# Shaping a nanobody against a PspA-associated domain

The target is a PspA-associated domain-containing protein from Actinomycetota: MIIRILGEGQYRVDESAVADLNTIDAKIEQAVEGGDQEALTAQLTALHNEIIAAGKPVADDELEDSDLILPSADATLDEVRELLEESQEGLLPG

The starting binder is a 125-residue nanobody: QVQLVESGGGSVQAGGSLRLSCAASGSTFSIFAMGWFRQAPGKEREGVAALLTDSGRTYYADSVKGRFTVSLDNAKNTVYLQMNSLKPEDTALYYCAALTALGSGSGPFGNYNYWGQGTQVTVSA

Predicted complex (target, then binder):
């Protein structure tokens, strides 16, 4: 699976490693429901760091195909809420 | 959600210029790429120009390289297509499109998930 992080780059991540991220995805949803911006920023940062750690960078010389595009870690509560309103699976497919 | 509204279409003679605008509203924070597409009668829709919002990188179809320029005004959430040296074969309905977070990409022109209504460009000989 190729994941692009806005403002960061693209990473090739194993499908099993993506499944392990569902706990962070749930905490992101909880932060949004609770109106907790600090928790949201922390969980978005943790999500990005796990993808970077588990993944292999994809060269950025040309636009690569991406299976998923994730928001930046500085996304606000309202911004992430808007993304989640159209999704039934959170930020990650599952 | 993202809403896209195109403007600037019209009729010009060959060799003329037009500037198309596309104003984006809604969840504009999530936009990764903005693109221009066109569809002539009886033809498949094709990508014309694209811009990545994080890097500023631009991509062009070979048929428009050197004549068309895509640019972005972040303050207005508006992407532009400057079309110079227009030819009759540039006649088409031009669409603005956006690729956003939680979407997927396929090259510079693949899998755009939000689309405008289109603006007509007609170039007479």
């Amino acid at each position: 699976m190729i994941i692009r992080i806005l403002g960061e780059g693209q990473y090739r991540v194993d499908e099993s490693a993506v499944a392990d991220l569902n706990t962070i995805d749930a905490k992101i949803e909880q932060a949004v429901e609770g109106g907790d911006q600090e928790a949201l920023t922390a969980q978005l940062t943790a999500l990005h760091n796990e993808i970077i750690a588990a993944g292999k960078p994809v060269a950025d010389d040309e636009l690569e195909d991406s299976d998923l595009i994730l928001p930046s870690a500085d996304a606000t509560l309202d911004e992430v809420r808007e993304l989640l309103e159209e999704s039934q699976e959170g930020l990650l497919p599952g | 959600q993202v809403q896209l509204v195109e403007s600037g279409g019209g009729s010009v003679q060959a060799g003329g210029s037009l500037r198309l605008s596309c104003a984006a509203s809604g969840s504009t924070f999530s936009i990764f790429a903005m693109g221009w597409f066109r569809q002539a009668p009886g033809k498949e829709r094709e990508g014309v120009a694209a811009l990545l919002t994080d890097s500023g990188r631009t991509y062009y179809a070979d048929s428009v390289k050197g004549r068309f320029t895509v640019s972005l005004d972040n303050a207005k959430n508006t992407v532009y297509l400057q079309m110079n040296s227009l030819k009759p074969e540039d006649t088409a309905l031009y669409y603005c499109a956006a690729l956003t977070a939680l979407g997927s990409g396929s090259g510079p022109f693949g899998n755009y998930n939000y689309w405008g209504q289109g603006t007509q460009v007609t170039v007479s000989a």

The site combines a strand around target I69, an acidic loop including E64, D65 and D67, and a helix carrying E79, E82, L83 and E86. The binder's CDR3 pairs its backbone with the strand, CDR1 reaches the helix, and CDR2 lies by the loop.

Structures and outcomes alike come from computation, with no experimental measurement. Each variant is built on and compared with the reference, the best design so far. Numbering is sequential along each chain, and substitutions are always in the binder.

## 1. T100→F

Introduce T100→F and predicted binding declines. The threonine only grazes target I69, and with phenylalanine the model cannot place the binder reliably. The ring may be too bulky here.

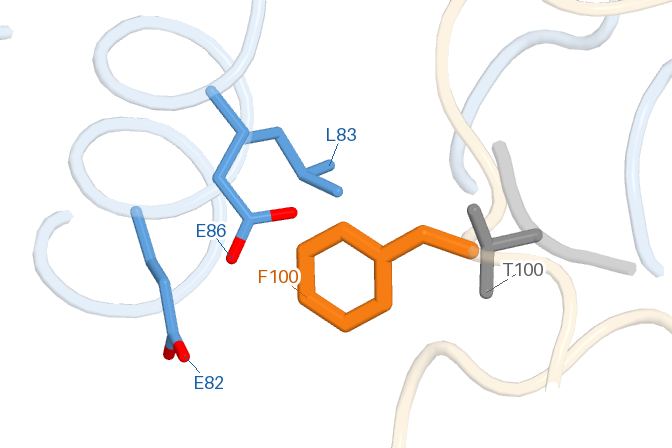
T100→F near target E82, L83 and E86, with the old side chain gray, the new one orange and target residues blue. Each close-up shows one of several predicted models, with close polar atoms joined by dashes; the text goes by what most predictions agree on, which may be fewer bonds.

## 2. L99→M, A101→V, L102→I

This trio is a computed regression from the reference. Binder L99 rests on target I69, A101 on L83, and L102 on L83 and L91. The replacements remain hydrophobic, yet the pose becomes uncertain, suggesting that shape matters too.

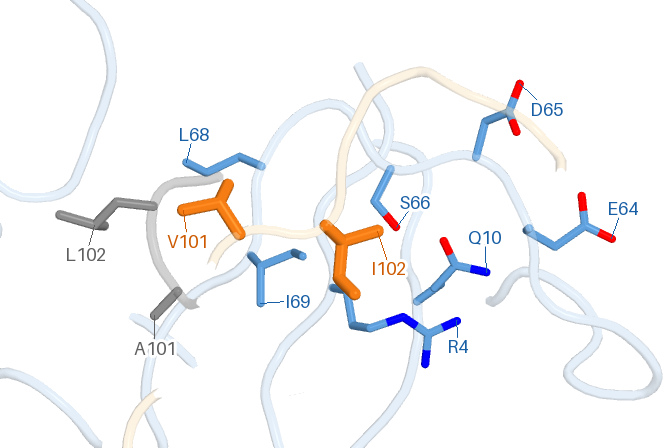
L102→I and A101→V laid onto the reference pose, near target S66, L68 and I69.

## 3. S30→D, F32→Y, A101→F

These substitutions likely disfavor complex formation, and no dependable pose emerges. They put a charge near target L6 and L83, a hydroxyl on the ring contacting L6 and I69, and extra bulk by L83. Any could be responsible.

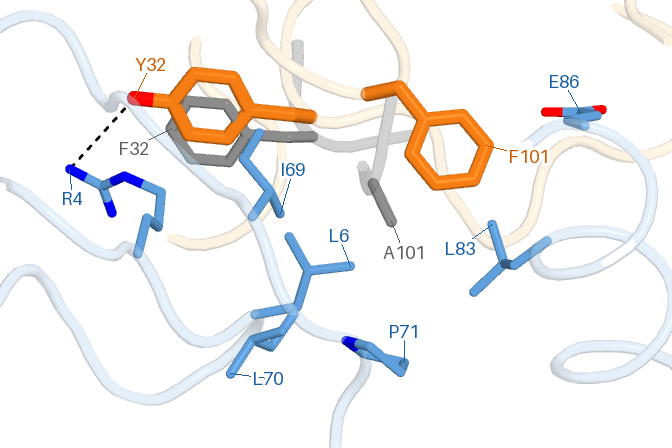
F32→Y and A101→F with target R4, L6, I69 and L83.

## 4. S104→K

S104→K is a predicted setback. The serine sits against target D67, where lysine might seem complementary, but the pose becomes unreliable. The contacts do not explain why.

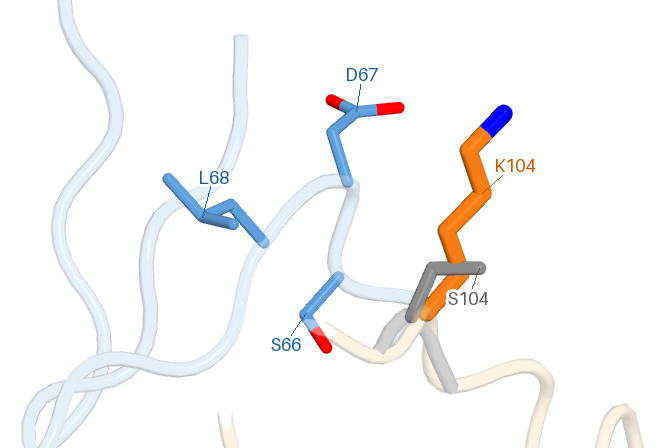
S104→K beside target S66, D67 and L68.

## 5. S27→P, L102→F, G105→Y

Relative to the reference, these substitutions make a better predicted binder. P27 trades a hydrogen bond to target E82 for packing across E79, E82 and L83. F102 extends its hydrophobic contacts to target L70, P71, V80 and L84, while Y105 lies along E64, D65 and S66. Both keep their backbone hydrogen bonds. Broader packing plausibly helps, though no substitution can claim the credit alone. This becomes the reference.

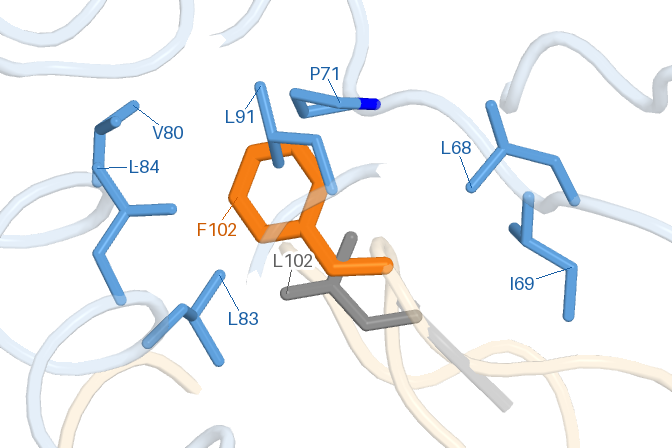
L102→F among target P71, V80, L83, L84 and L91.

## 6. P27→S, F29→I, L99→Q

Introduce these and predicted binding falls sharply, leaving no trustworthy pose. The proline and the aromatic ring against the target helix are gone, and a polar amide replaces the leucine on target I69. Lost nonpolar packing is a reasonable suspect.

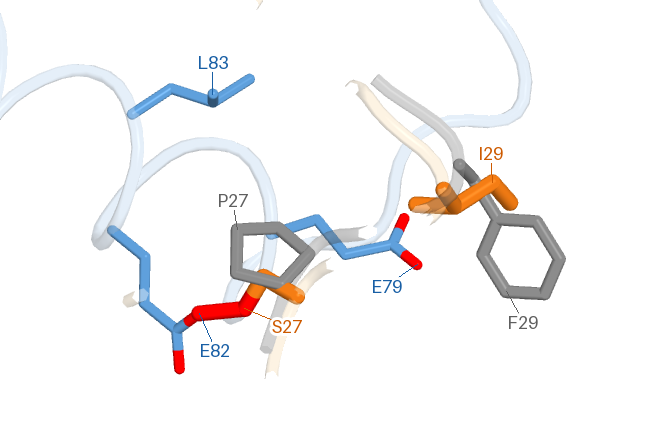
P27→S and F29→I facing target E79, E82 and L83.

## 7. T100→D, F102→Y, Y105→H

The computed result is a large regression, with the binder's placement unresolved. T100 and F102 both contact target L83, where a carboxylate or hydroxyl could be costly to bury. The tyrosine covering the acidic loop is also replaced.

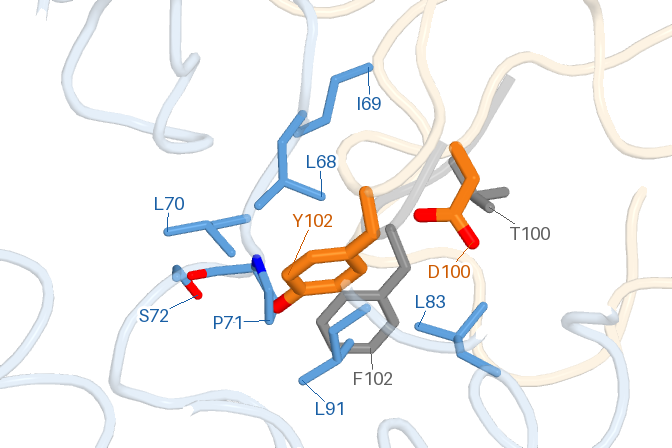
F102→Y and T100→D laid onto the reference pose, near target I69, P71, L83 and L91.

## 8. F32→N

F32→N likely disfavors complex formation strongly. The phenylalanine covers target R4, L6 and I69, and with asparagine no convincing pose remains. A small amide presumably cannot cover this largely nonpolar patch.

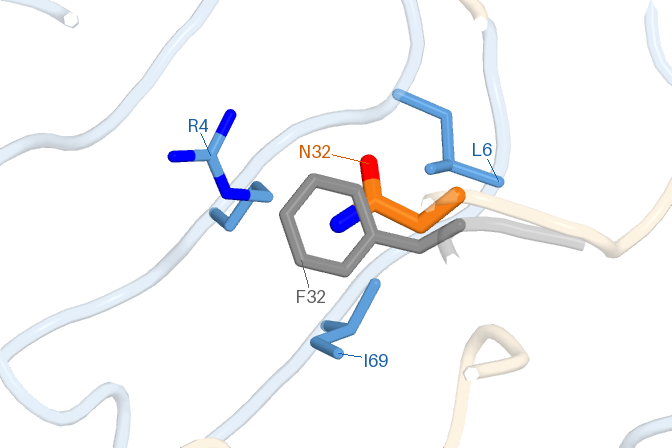
F32→N against target R4, L6 and I69.

## 9. Y59→V, Y105→S, S106→G

This variant is a major predicted setback, and its pose is uncertain. Binder Y59 has no stable target contact and S106 only brushes target D65, so the clearest loss is Y105's packing on the acidic loop. Effects on the binder's own conformation could also contribute.

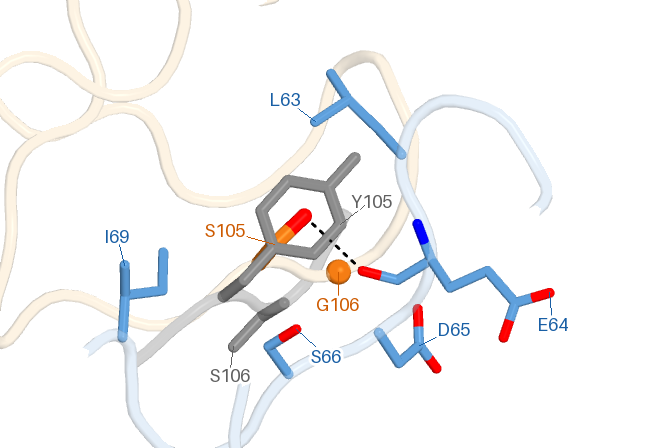
Y105→S and S106→G along target E64, D65 and S66.

## 10. A101→V

Relative to the reference, A101→V makes a poorer predicted binder that cannot be placed with confidence. The alanine now sits against target P71, apparently with little room for branching. This fits the earlier variants that enlarged it.

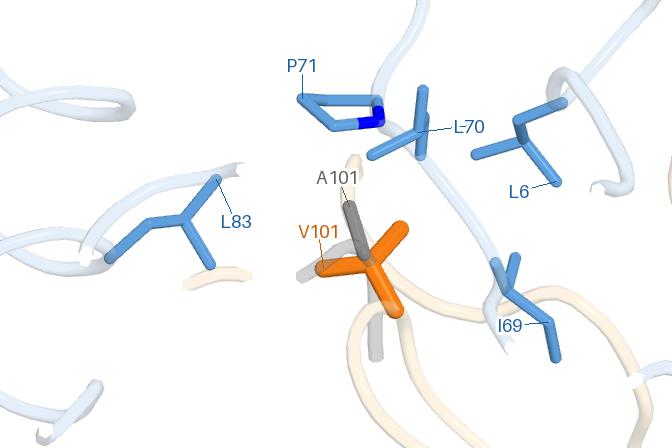
A101→V among target I69, L70, P71 and L83.

## 11. F29→R

Introduce F29→R and predicted binding improves. The phenylalanine merely leans on target E79, whereas arginine forms salt bridges with D74 and E79. A positive charge evidently suits this acidic corner, and the variant becomes the reference.

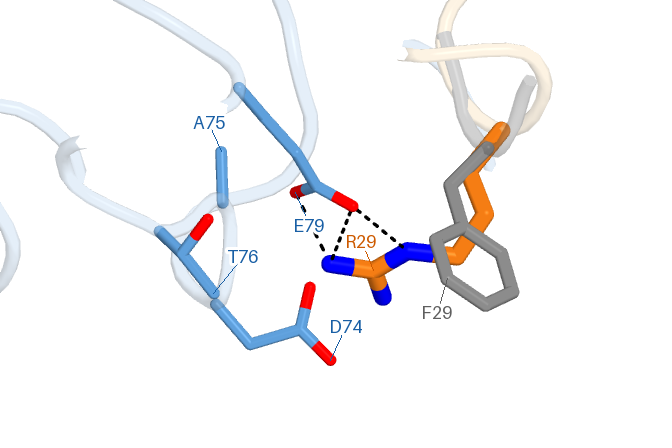
F29→R beside target D74 and E79.

## 12. F32→I, Y105→H, G107→Y

Against the reference, this is a steep computed regression. I32 keeps target R4 but loses L6 and I69. H105 hydrogen-bonds to target E64 and D65 instead of pairing with S66, and Y107 meets L63. The pose shifts and binder P27 leaves the helix, losses that the new contacts seem unable to offset.

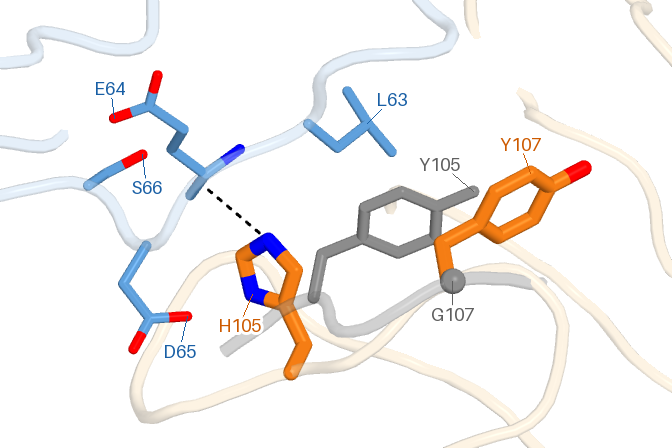
Y105→H and G107→Y near target L63, E64, D65 and S66, with the old binder laid onto the new pose.

## 13. D54→I, R57→Y, A101→S

These substitutions likely weigh heavily against complex formation, and the model settles on no reliable pose. They remove D54's salt bridge to target R4, replace the arginine that bonds to target D60's backbone, and add a hydroxyl by target P71. Their effects cannot be separated.

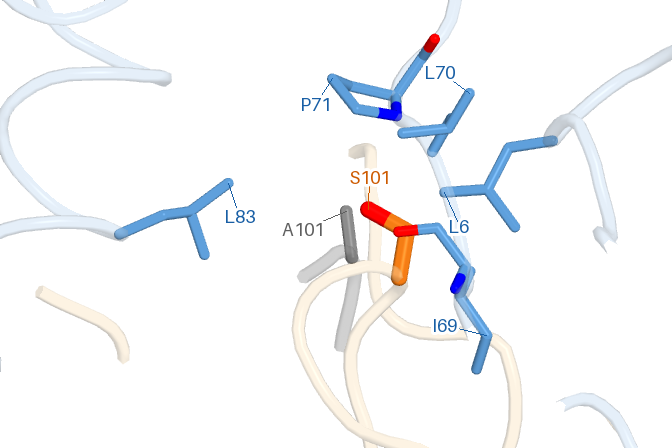
A101→S laid onto the reference pose, near target I69, L70 and P71.

## 14. D54→N, S104→R, Y105→E

The predicted change is roughly neutral. N54 gives up the salt bridge to target R4 but relieves a like-charge approach to D60. E105 now pairs with target R4 and keeps its backbone bond to S66, while R104 reaches E89. Gains and losses may cancel, and the reference stays.

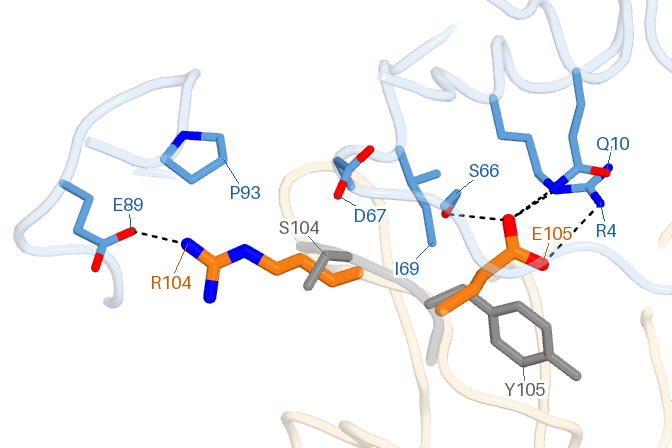
Y105→E and S104→R with target R4, S66, D67 and E89.

## 15. R29→Y

Relative to the reference, R29→Y makes a poorer predicted binder. Tyrosine rests on target E79, as phenylalanine did, and the salt bridges to D74 and E79 vanish. Charge again seems more useful here than a ring.

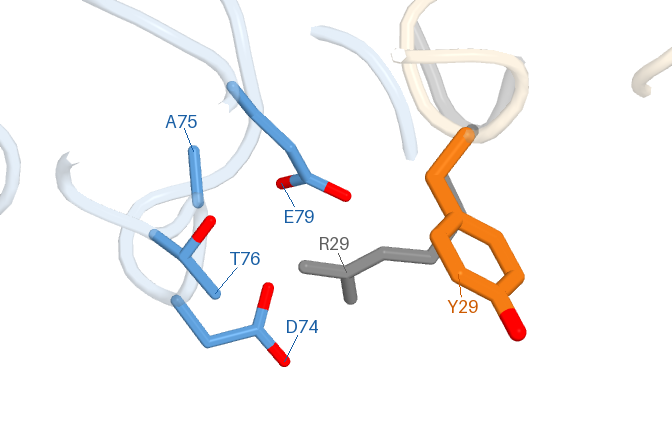
R29→Y beside target D74 and E79.

## 16. A101→G

Introduce A101→G and predicted binding drops steeply, with no secure pose. Glycine removes the methyl against target P71 and may loosen CDR3. Since valine also fares worse, alanine appears to be a close fit.

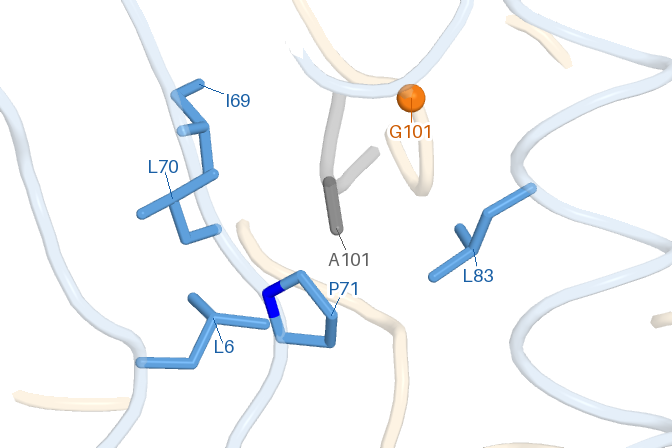
A101→G near target I69, L70 and P71.

## 17. R29→G, Y112→I, Y114→K

This combination is a large computed regression. G29 loses the salt bridges to target D74 and E79, position 112 makes no lasting contact either way, and K114 gains a salt bridge to target E86. Binder P27 and T100 also slip off target L83. The new ion pair apparently cannot compensate.

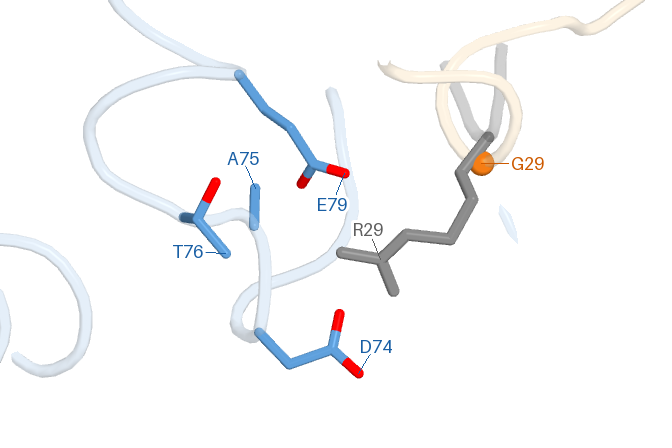
R29→G beside target D74 and E79.

## 18. F102→L, G103→N, Y114→G

These substitutions likely favor complex formation. L102 gives up target P71 and V80 but contacts L83, L84 and L91, and both it and N103 retain backbone bonds to I69. G114 loses contact with target E86. Elsewhere, binder R29 packs on E79, L52 meets E64, and D54 bonds to the backbone of target G7. The binder may be seating better overall, though the cause is not isolated. This becomes the reference.

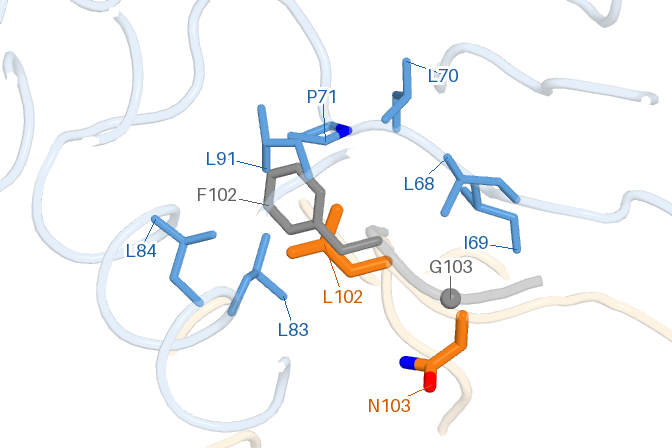
F102→L and G103→N with target I69, L83, L84 and L91.

## 19. P27→S, L102→G, N103→G

This variant is a severe predicted setback. The backbone bonds to target I69 survive, but G102 has no side chain to offer L83, L84 and L91. S27 regains its hydrogen bond to target E82 while losing L83. Backbone pairing seems insufficient without the surrounding packing.

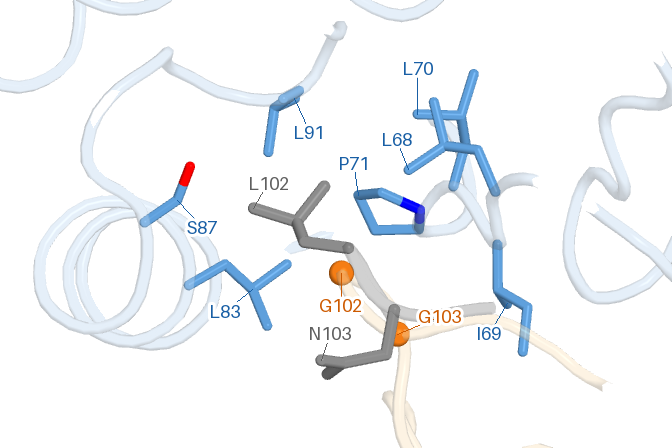
L102→G and N103→G with target I69, L83 and L91.

## What this target wants

The best design is variant 18, which carries S27→P, F29→R, G103→N, G105→Y and Y114→G. It has a confidently modelled interface and is predicted to bind far better than the starting nanobody.

Its sequence is: QVQLVESGGGSVQAGGSLRLSCAASGPTRSIFAMGWFRQAPGKEREGVAALLTDSGRTYYADSVKGRFTVSLDNAKNTVYLQMNSLKPEDTALYYCAALTALNSYSGPFGNYNGWGQGTQVTVSA

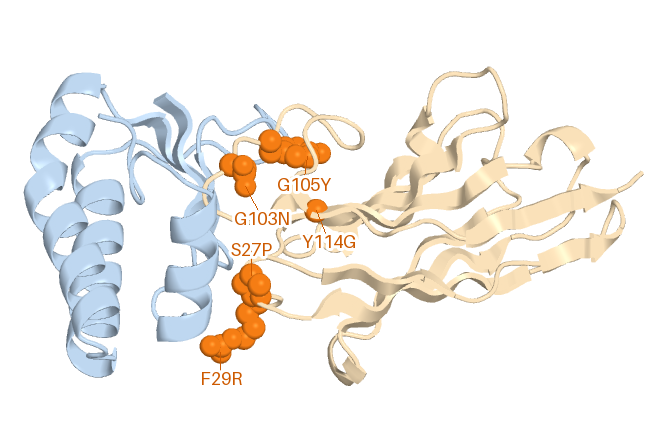
The final complex, with the target pale blue, the binder pale orange and side chains that differ from the start as orange spheres.

The predictions favor a CDR3 whose backbone pairs with target I69 through positions 102 and 103, and with S66 through 105. Around that pairing they favor fitted nonpolar side chains: alanine at 101 by target P71, leucine or phenylalanine at 102 against L83 and L84, and phenylalanine at 32 over R4, L6 and I69. Binder L99 on target I69 and P27 on the helix complete the packing, though neither is tested alone.

At the acidic edge, the predictions favor arginine at 29, facing target D74 and E79. Tyrosine at 105 fits along target E64 and D65, although glutamate is tolerated there in combination with other substitutions.

They argue against enlarging or removing the methyl at 101, placing a bulky ring at 100, and stripping nonpolar surface from 32 or 102. Nor is a nearby acid enough to justify a positive charge, as lysine at 104 shows.